User: The target is a PPP domain-containing protein from Pancrustacea.

Target sequence: MASNEEITGPISPEDLEAAEKLKSEANELFKKQNYNGAIELYTKAIEKNPKSAVYFGNRSISNLRLENFGYALTDASKAIELDKAYTKAYYRRAAAHMSLGKYKLALKDFEYVTKVRPNDQDAKMKYTECNKIVKKIAFEKAISVDKKEVNIADSINLDAMSK

Starting minibinder: SDELREEIEELREEAEEIAEKSKDNDERDDEISEILFKIFELRIKAGDDPRAAYKAKIDLRDELFLDN

Expert: All structures and outcomes here come from computational prediction and have not been tested experimentally.

User: What does D59->E/D62->Q do to the binder?

Expert: It is expected to reduce affinity sharply. Both helix 3 aspartates form salt bridges with target R65. The longer E59 keeps its bridge, while neutral Q62 offers only a hydrogen bond. Weaker charge pairing may be the cause. The starting design remains the reference.

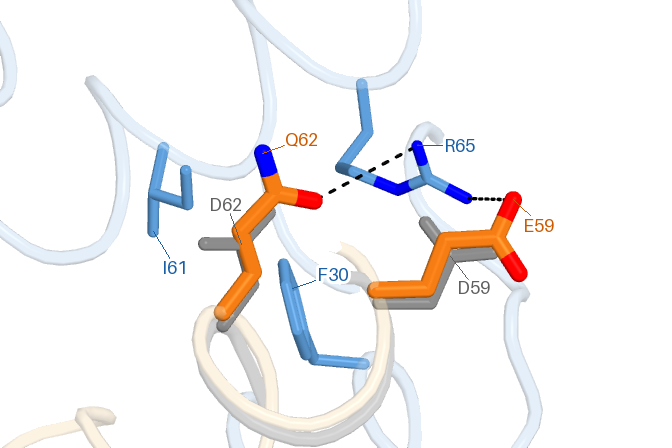
D59->E/D62->Q beside target F30, I61 and R65, with old side chains gray, new ones orange and target residues blue. The close-ups each come from a single predicted structure, whose polar contacts are dashed; only those that persist from model to model count as bonds in the text.

User: And R28->Y/D59->N?

Expert: This candidate is predicted to diminish binding greatly. Y28 removes a positive charge near target K88 but finds no steady contact. N59 trades its salt bridge with target R65 for a hydrogen bond, and binder D26 and D30 lose theirs with target R117. These losses may outweigh the relieved repulsion.

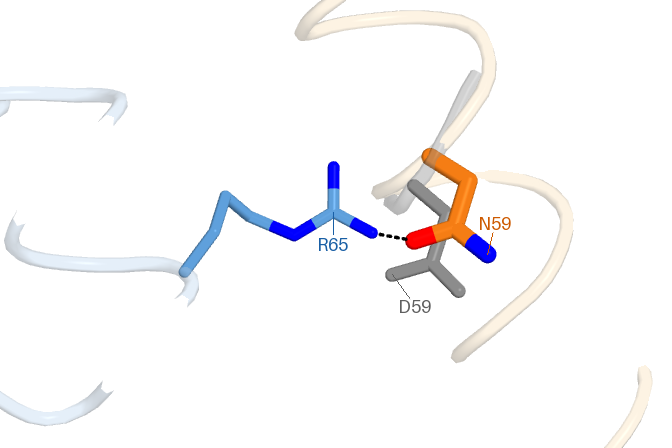
D59->N with target R65.

User: What about E20->P/L66->M?

Expert: The pair is expected to reduce affinity. In the binder's tail, M66 keeps leucine's contacts with target N27, F30 and N58 and adds I61. Position 20 has no steady target contact, but proline could disrupt helix 1, so methionine need not be responsible.

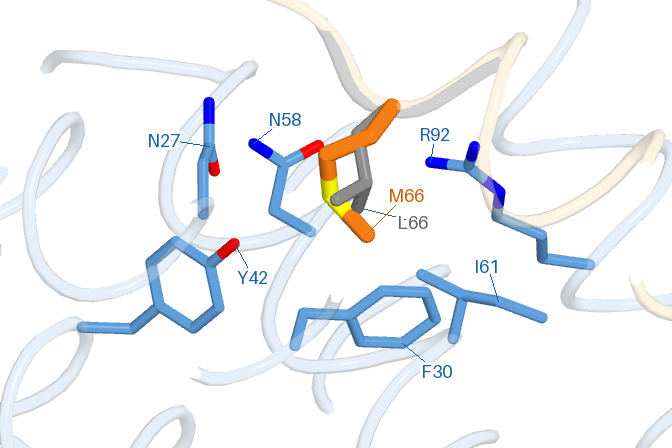
L66->M among target N27, F30, Y42, N58, I61 and R92.

User: How does K57->R/E63->V fare?

Expert: Predicted binding is about unchanged. R57 preserves the salt bridge to target D122, and V63 touches target F30 as well as K31, suggesting that position 63 needs no charge. Neither substitution is carried forward.

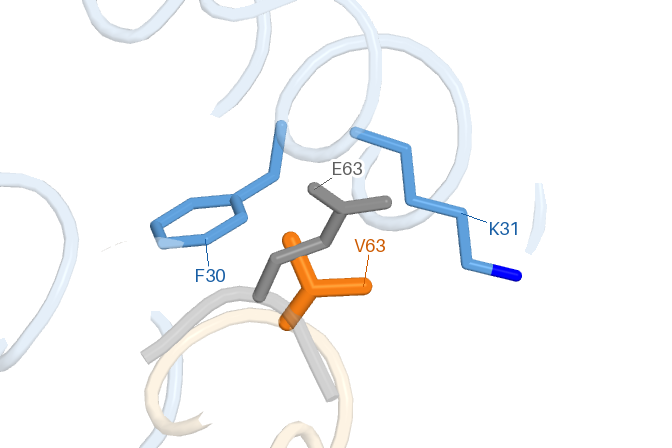
E63->V near target F30 and K31.

User: What happens with S33->A/P50->E?

Expert: It is predicted to boost binding and becomes the reference. On helix 2, A33 rests against target D120, where serine had no steady contact. Binder D26 now meets target T87 and V116, while it and D30 give up their bridges to target R117. E50 makes no steady contact. Both new residues generally favor helices, so either could help.

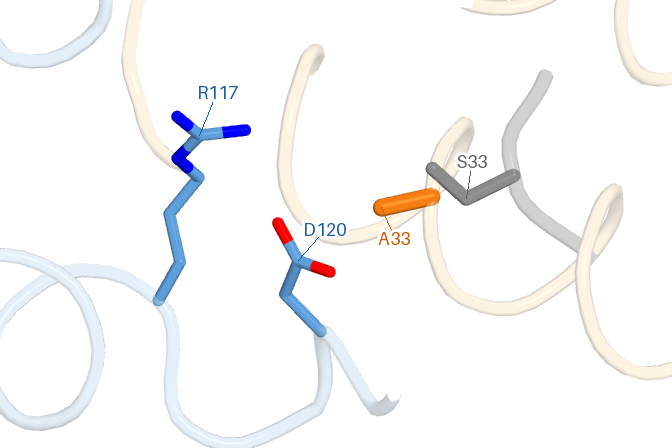
S33->A with target R117 and D120.

User: And R61->K/F65->Y?

Expert: A large reduction in affinity is expected. K61 retains salt bridges to target D120 and D122. Y65, at the end of helix 3, still lies against target K88, but its backbone loses the hydrogen bond to target R92. The added hydroxyl may displace the backbone, though lysine could also contribute.

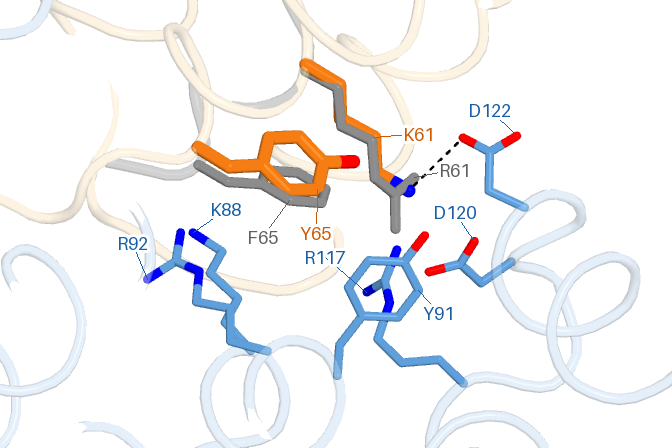
R61->K/F65->Y amid target K88, Y91, R92, R117, D120 and D122.

User: What does E34->Q/I58->W give?

Expert: This is predicted to diminish binding substantially. Q34 loses glutamate's contact with target N119. Binder I58 only grazes the target, whereas W58 presses against its Y91, D122 and K126. The large ring may crowd the interface, but its effect is not isolated.

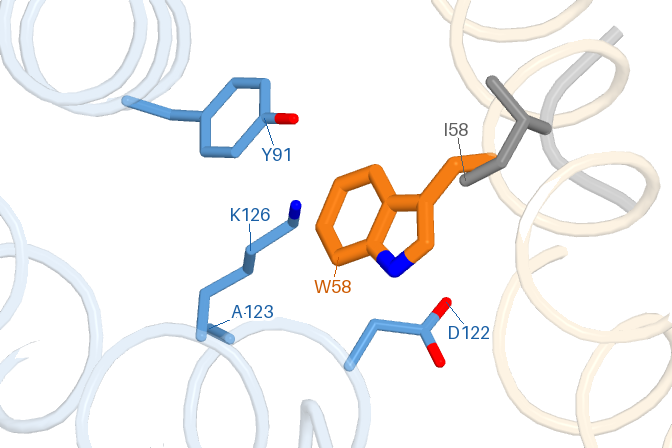
I58->W against target Y91, D122, A123 and K126.

User: How about F37->Y/E63->Q?

Expert: Expected affinity is greatly reduced. On helix 2, F37 lies across target Q121, D122 and M125, and tyrosine loses the D122 contact. Q63 leaves target K31, and binder D30 loses its hydrogen bonds to target N119. The hydroxyl may unsettle the fit of helix 2.

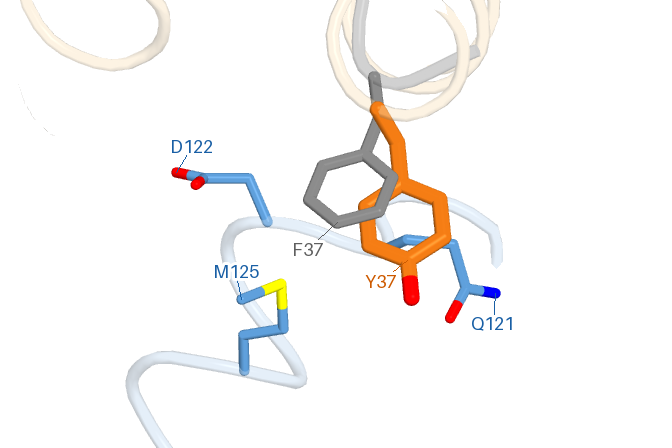
F37->Y beside target Q121, D122 and M125.

User: And A33->S/L66->A?

Expert: Binding is predicted to diminish markedly. The restored S33 touches and hydrogen-bonds to target D120. A66 still meets target F30, but loses leucine's packing with N27 and N58, holding N58 through a backbone hydrogen bond instead. Alanine probably underfills this site, although the reversal at 33 may also cost something.

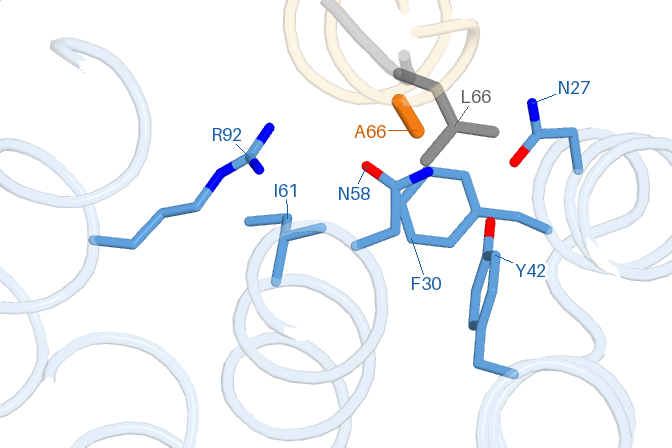
L66->A with target N27, F30, Y42, N58, I61 and R92.

User: What is the effect of E7->M/K57->M?

Expert: This candidate is expected to enhance affinity and is the new reference. M57 stays against target D122 without lysine's salt bridge, and binder R61 also loses its bridge there. Meanwhile binder Y54 gains a hydrogen bond to D122 and packing with it and target M125. Methionine may let that tyrosine settle in, though M7, with no steady target contact, could help indirectly.

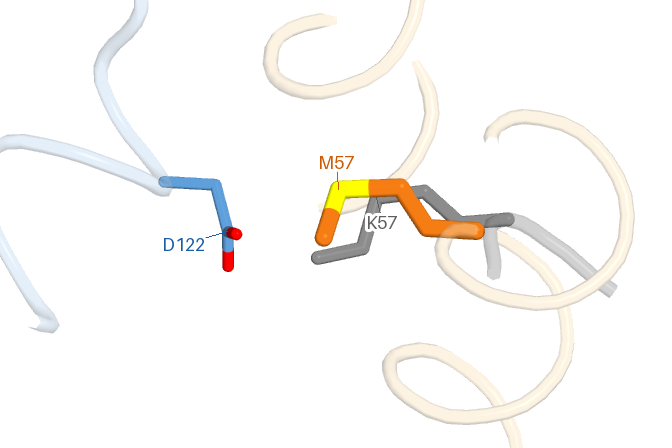
K57->M next to target D122.

User: What about A33->E/F65->R?

Expert: It is expected to reduce affinity heavily. E33 gains a salt bridge with target R117 but puts negative charge beside target D120. Binder R65 brings positive charge near target K88 and R117 and, like tyrosine, loses the backbone bond to target R92. Repulsion at either position is plausible.

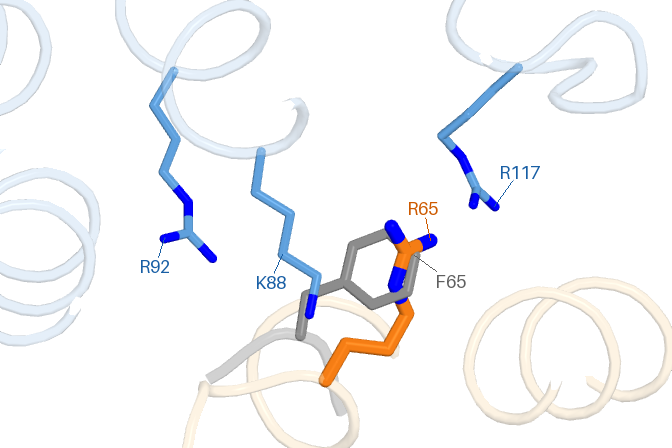
F65->R near target K88, R92 and R117.

User: And D26->S/E63->Q?

Expert: Little change in affinity is expected, so the reference stays. S26 gives up the hydrogen bond to target T87 and only brushes V116, while binder D29 gains a bridge to target R117. Q63 touches target F30 and K31. Its tolerance here points toward F37->Y as the earlier liability.

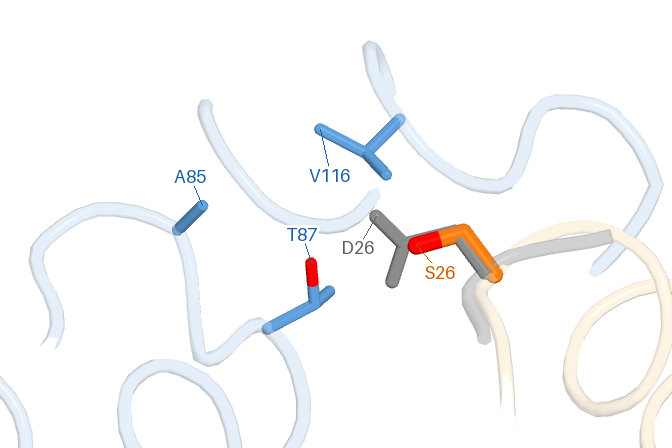
D26->S with target A85, T87 and V116.

User: How does L66->F/N68->M do?

Expert: It is predicted to diminish binding. F66 extends leucine's contacts to target Y42 and I61, and terminal M68 adds target N27 and K31. However, binder E63 loses target K31, and binder D67 loses its backbone bond to target N27. The extra bulk may push the tail out of place.

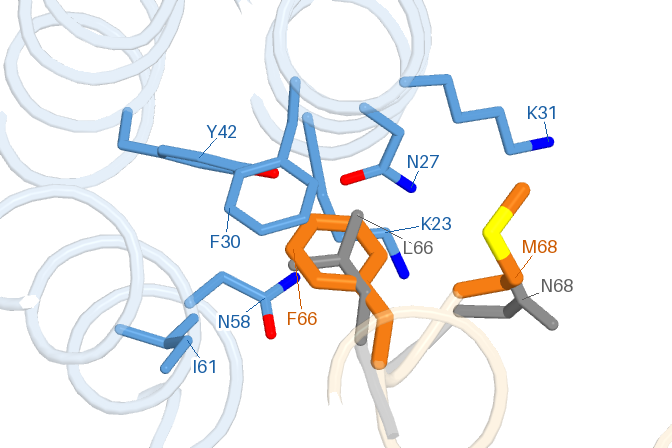
L66->F/N68->M among target K23, N27, F30, K31, Y42, N58 and I61.

User: What about F37->G/F65->L?

Expert: Affinity is expected to be reduced. L65 preserves the backbone bonds to target K88 and R92. G37 leaves target D122 and scarcely reaches Q121, and binder Y54 also loses packing with D122. Removing the ring at 37 seems the likelier cause.

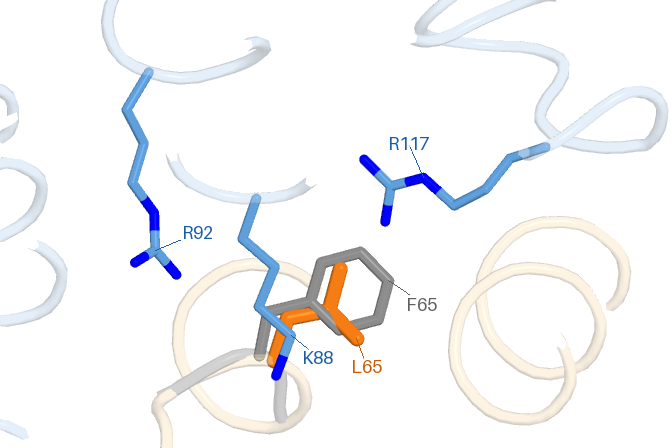
F65->L beside target K88, R92 and R117.

User: And F37->R/N68->Y?

Expert: Predicted binding is strongly diminished. Y68 adds contact with target N27 and a hydrogen bond to K31. R37 retains only target Q121, and binder Y54 and M57 both lose packing with target D122. Phenylalanine may organize this cluster, since each replacement loses its D122 contact.

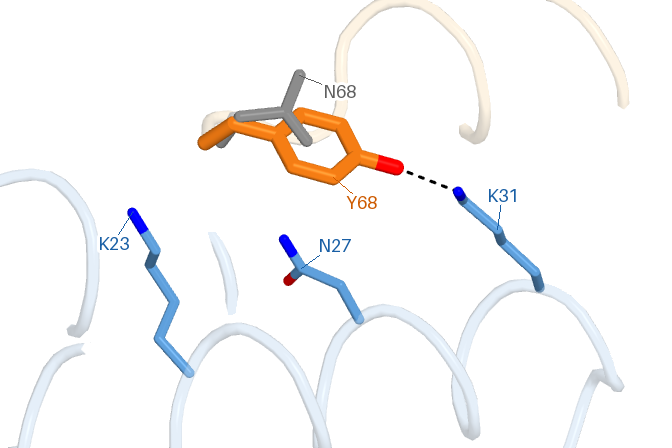
N68->Y with target K23, N27 and K31.

User: What does I58->V/D62->L do?

Expert: A steep reduction in affinity is expected, and the binder shifts position. V58 touches target K126. L62 abandons target F30, I61 and the R65 salt bridge for target L64, Y91 and R92. As with glutamine, removing the charge at 62 may release an anchor.

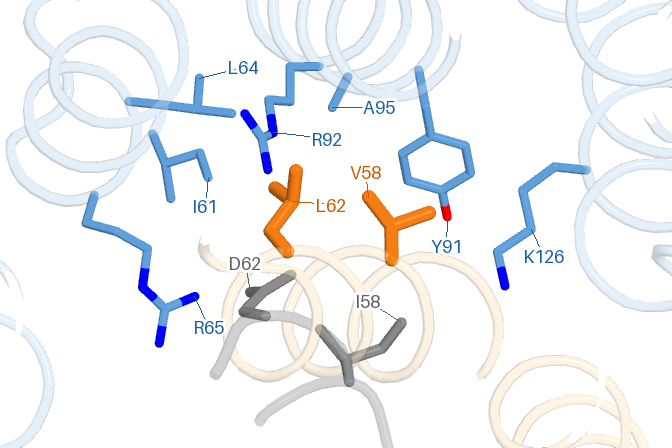
I58->V/D62->L amid target I61, L64, R65, Y91, R92, A95 and K126.

User: And I58->V/D67->I?

Expert: Binding is predicted to stay much the same, and the reference stands. V58 has no steady contact, and its tolerance implicates D62->L in the previous candidate. I67 stays against target V54 and K88 but loses the K88 salt bridge and hydrogen bonds to target Y86 and N58. The contacts do not explain why this costs so little.

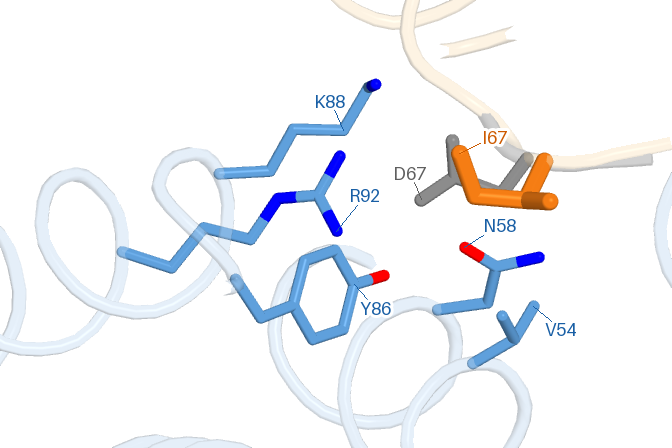
D67->I near target V54, N58, Y86, K88 and R92.

User: How about D29->N/E63->P?

Expert: Expected affinity hardly moves, so neither is kept. N29 loses the salt bridge to target K88, and P63 touches target F30 instead of K31. Both original contacts appear dispensable.

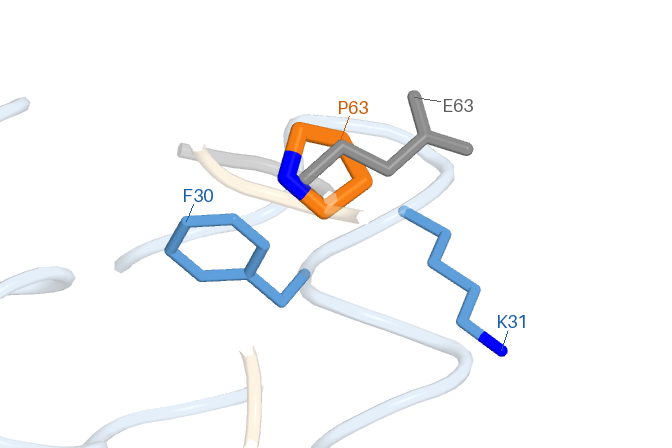
E63->P with target F30 and K31.

User: Which design is best overall, and what does this target want?

Expert: The best carries E7->M/S33->A/P50->E/K57->M. It is predicted to boost binding greatly over the start, with a confidently modelled interface.

Final minibinder: SDELREMIEELREEAEEIAEKSKDNDERDDEIAEILFKIFELRIKAGDDERAAYKAMIDLRDELFLDN

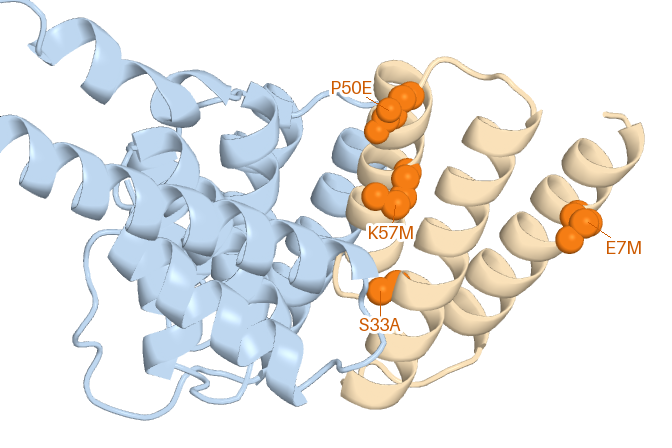
The final complex, with the target pale blue, the binder pale orange and side chains that differ from the start as orange spheres.

Because substitutions come in pairs, preferences at single positions are inferences. The predictions favor aspartates at binder 59 and especially 62, facing target R65, and retaining binder R61 near target Y91 and D120. Around target D120 to M125, they favor a small residue at binder 33, phenylalanine at 37, and methionine at 57 alongside Y54.

At the binder's C-terminal end, they favor a nonpolar residue at 65 that preserves backbone bonds to target K88 and R92, and leucine at 66 against target F30. Binder positions 26, 29, 63 and 67 appear more forgiving. The predictions argue against neutralizing binder D62, placing like charges together, introducing proline within helix 1, or adding bulk at binder 58, 66 or 68 merely to gain contacts.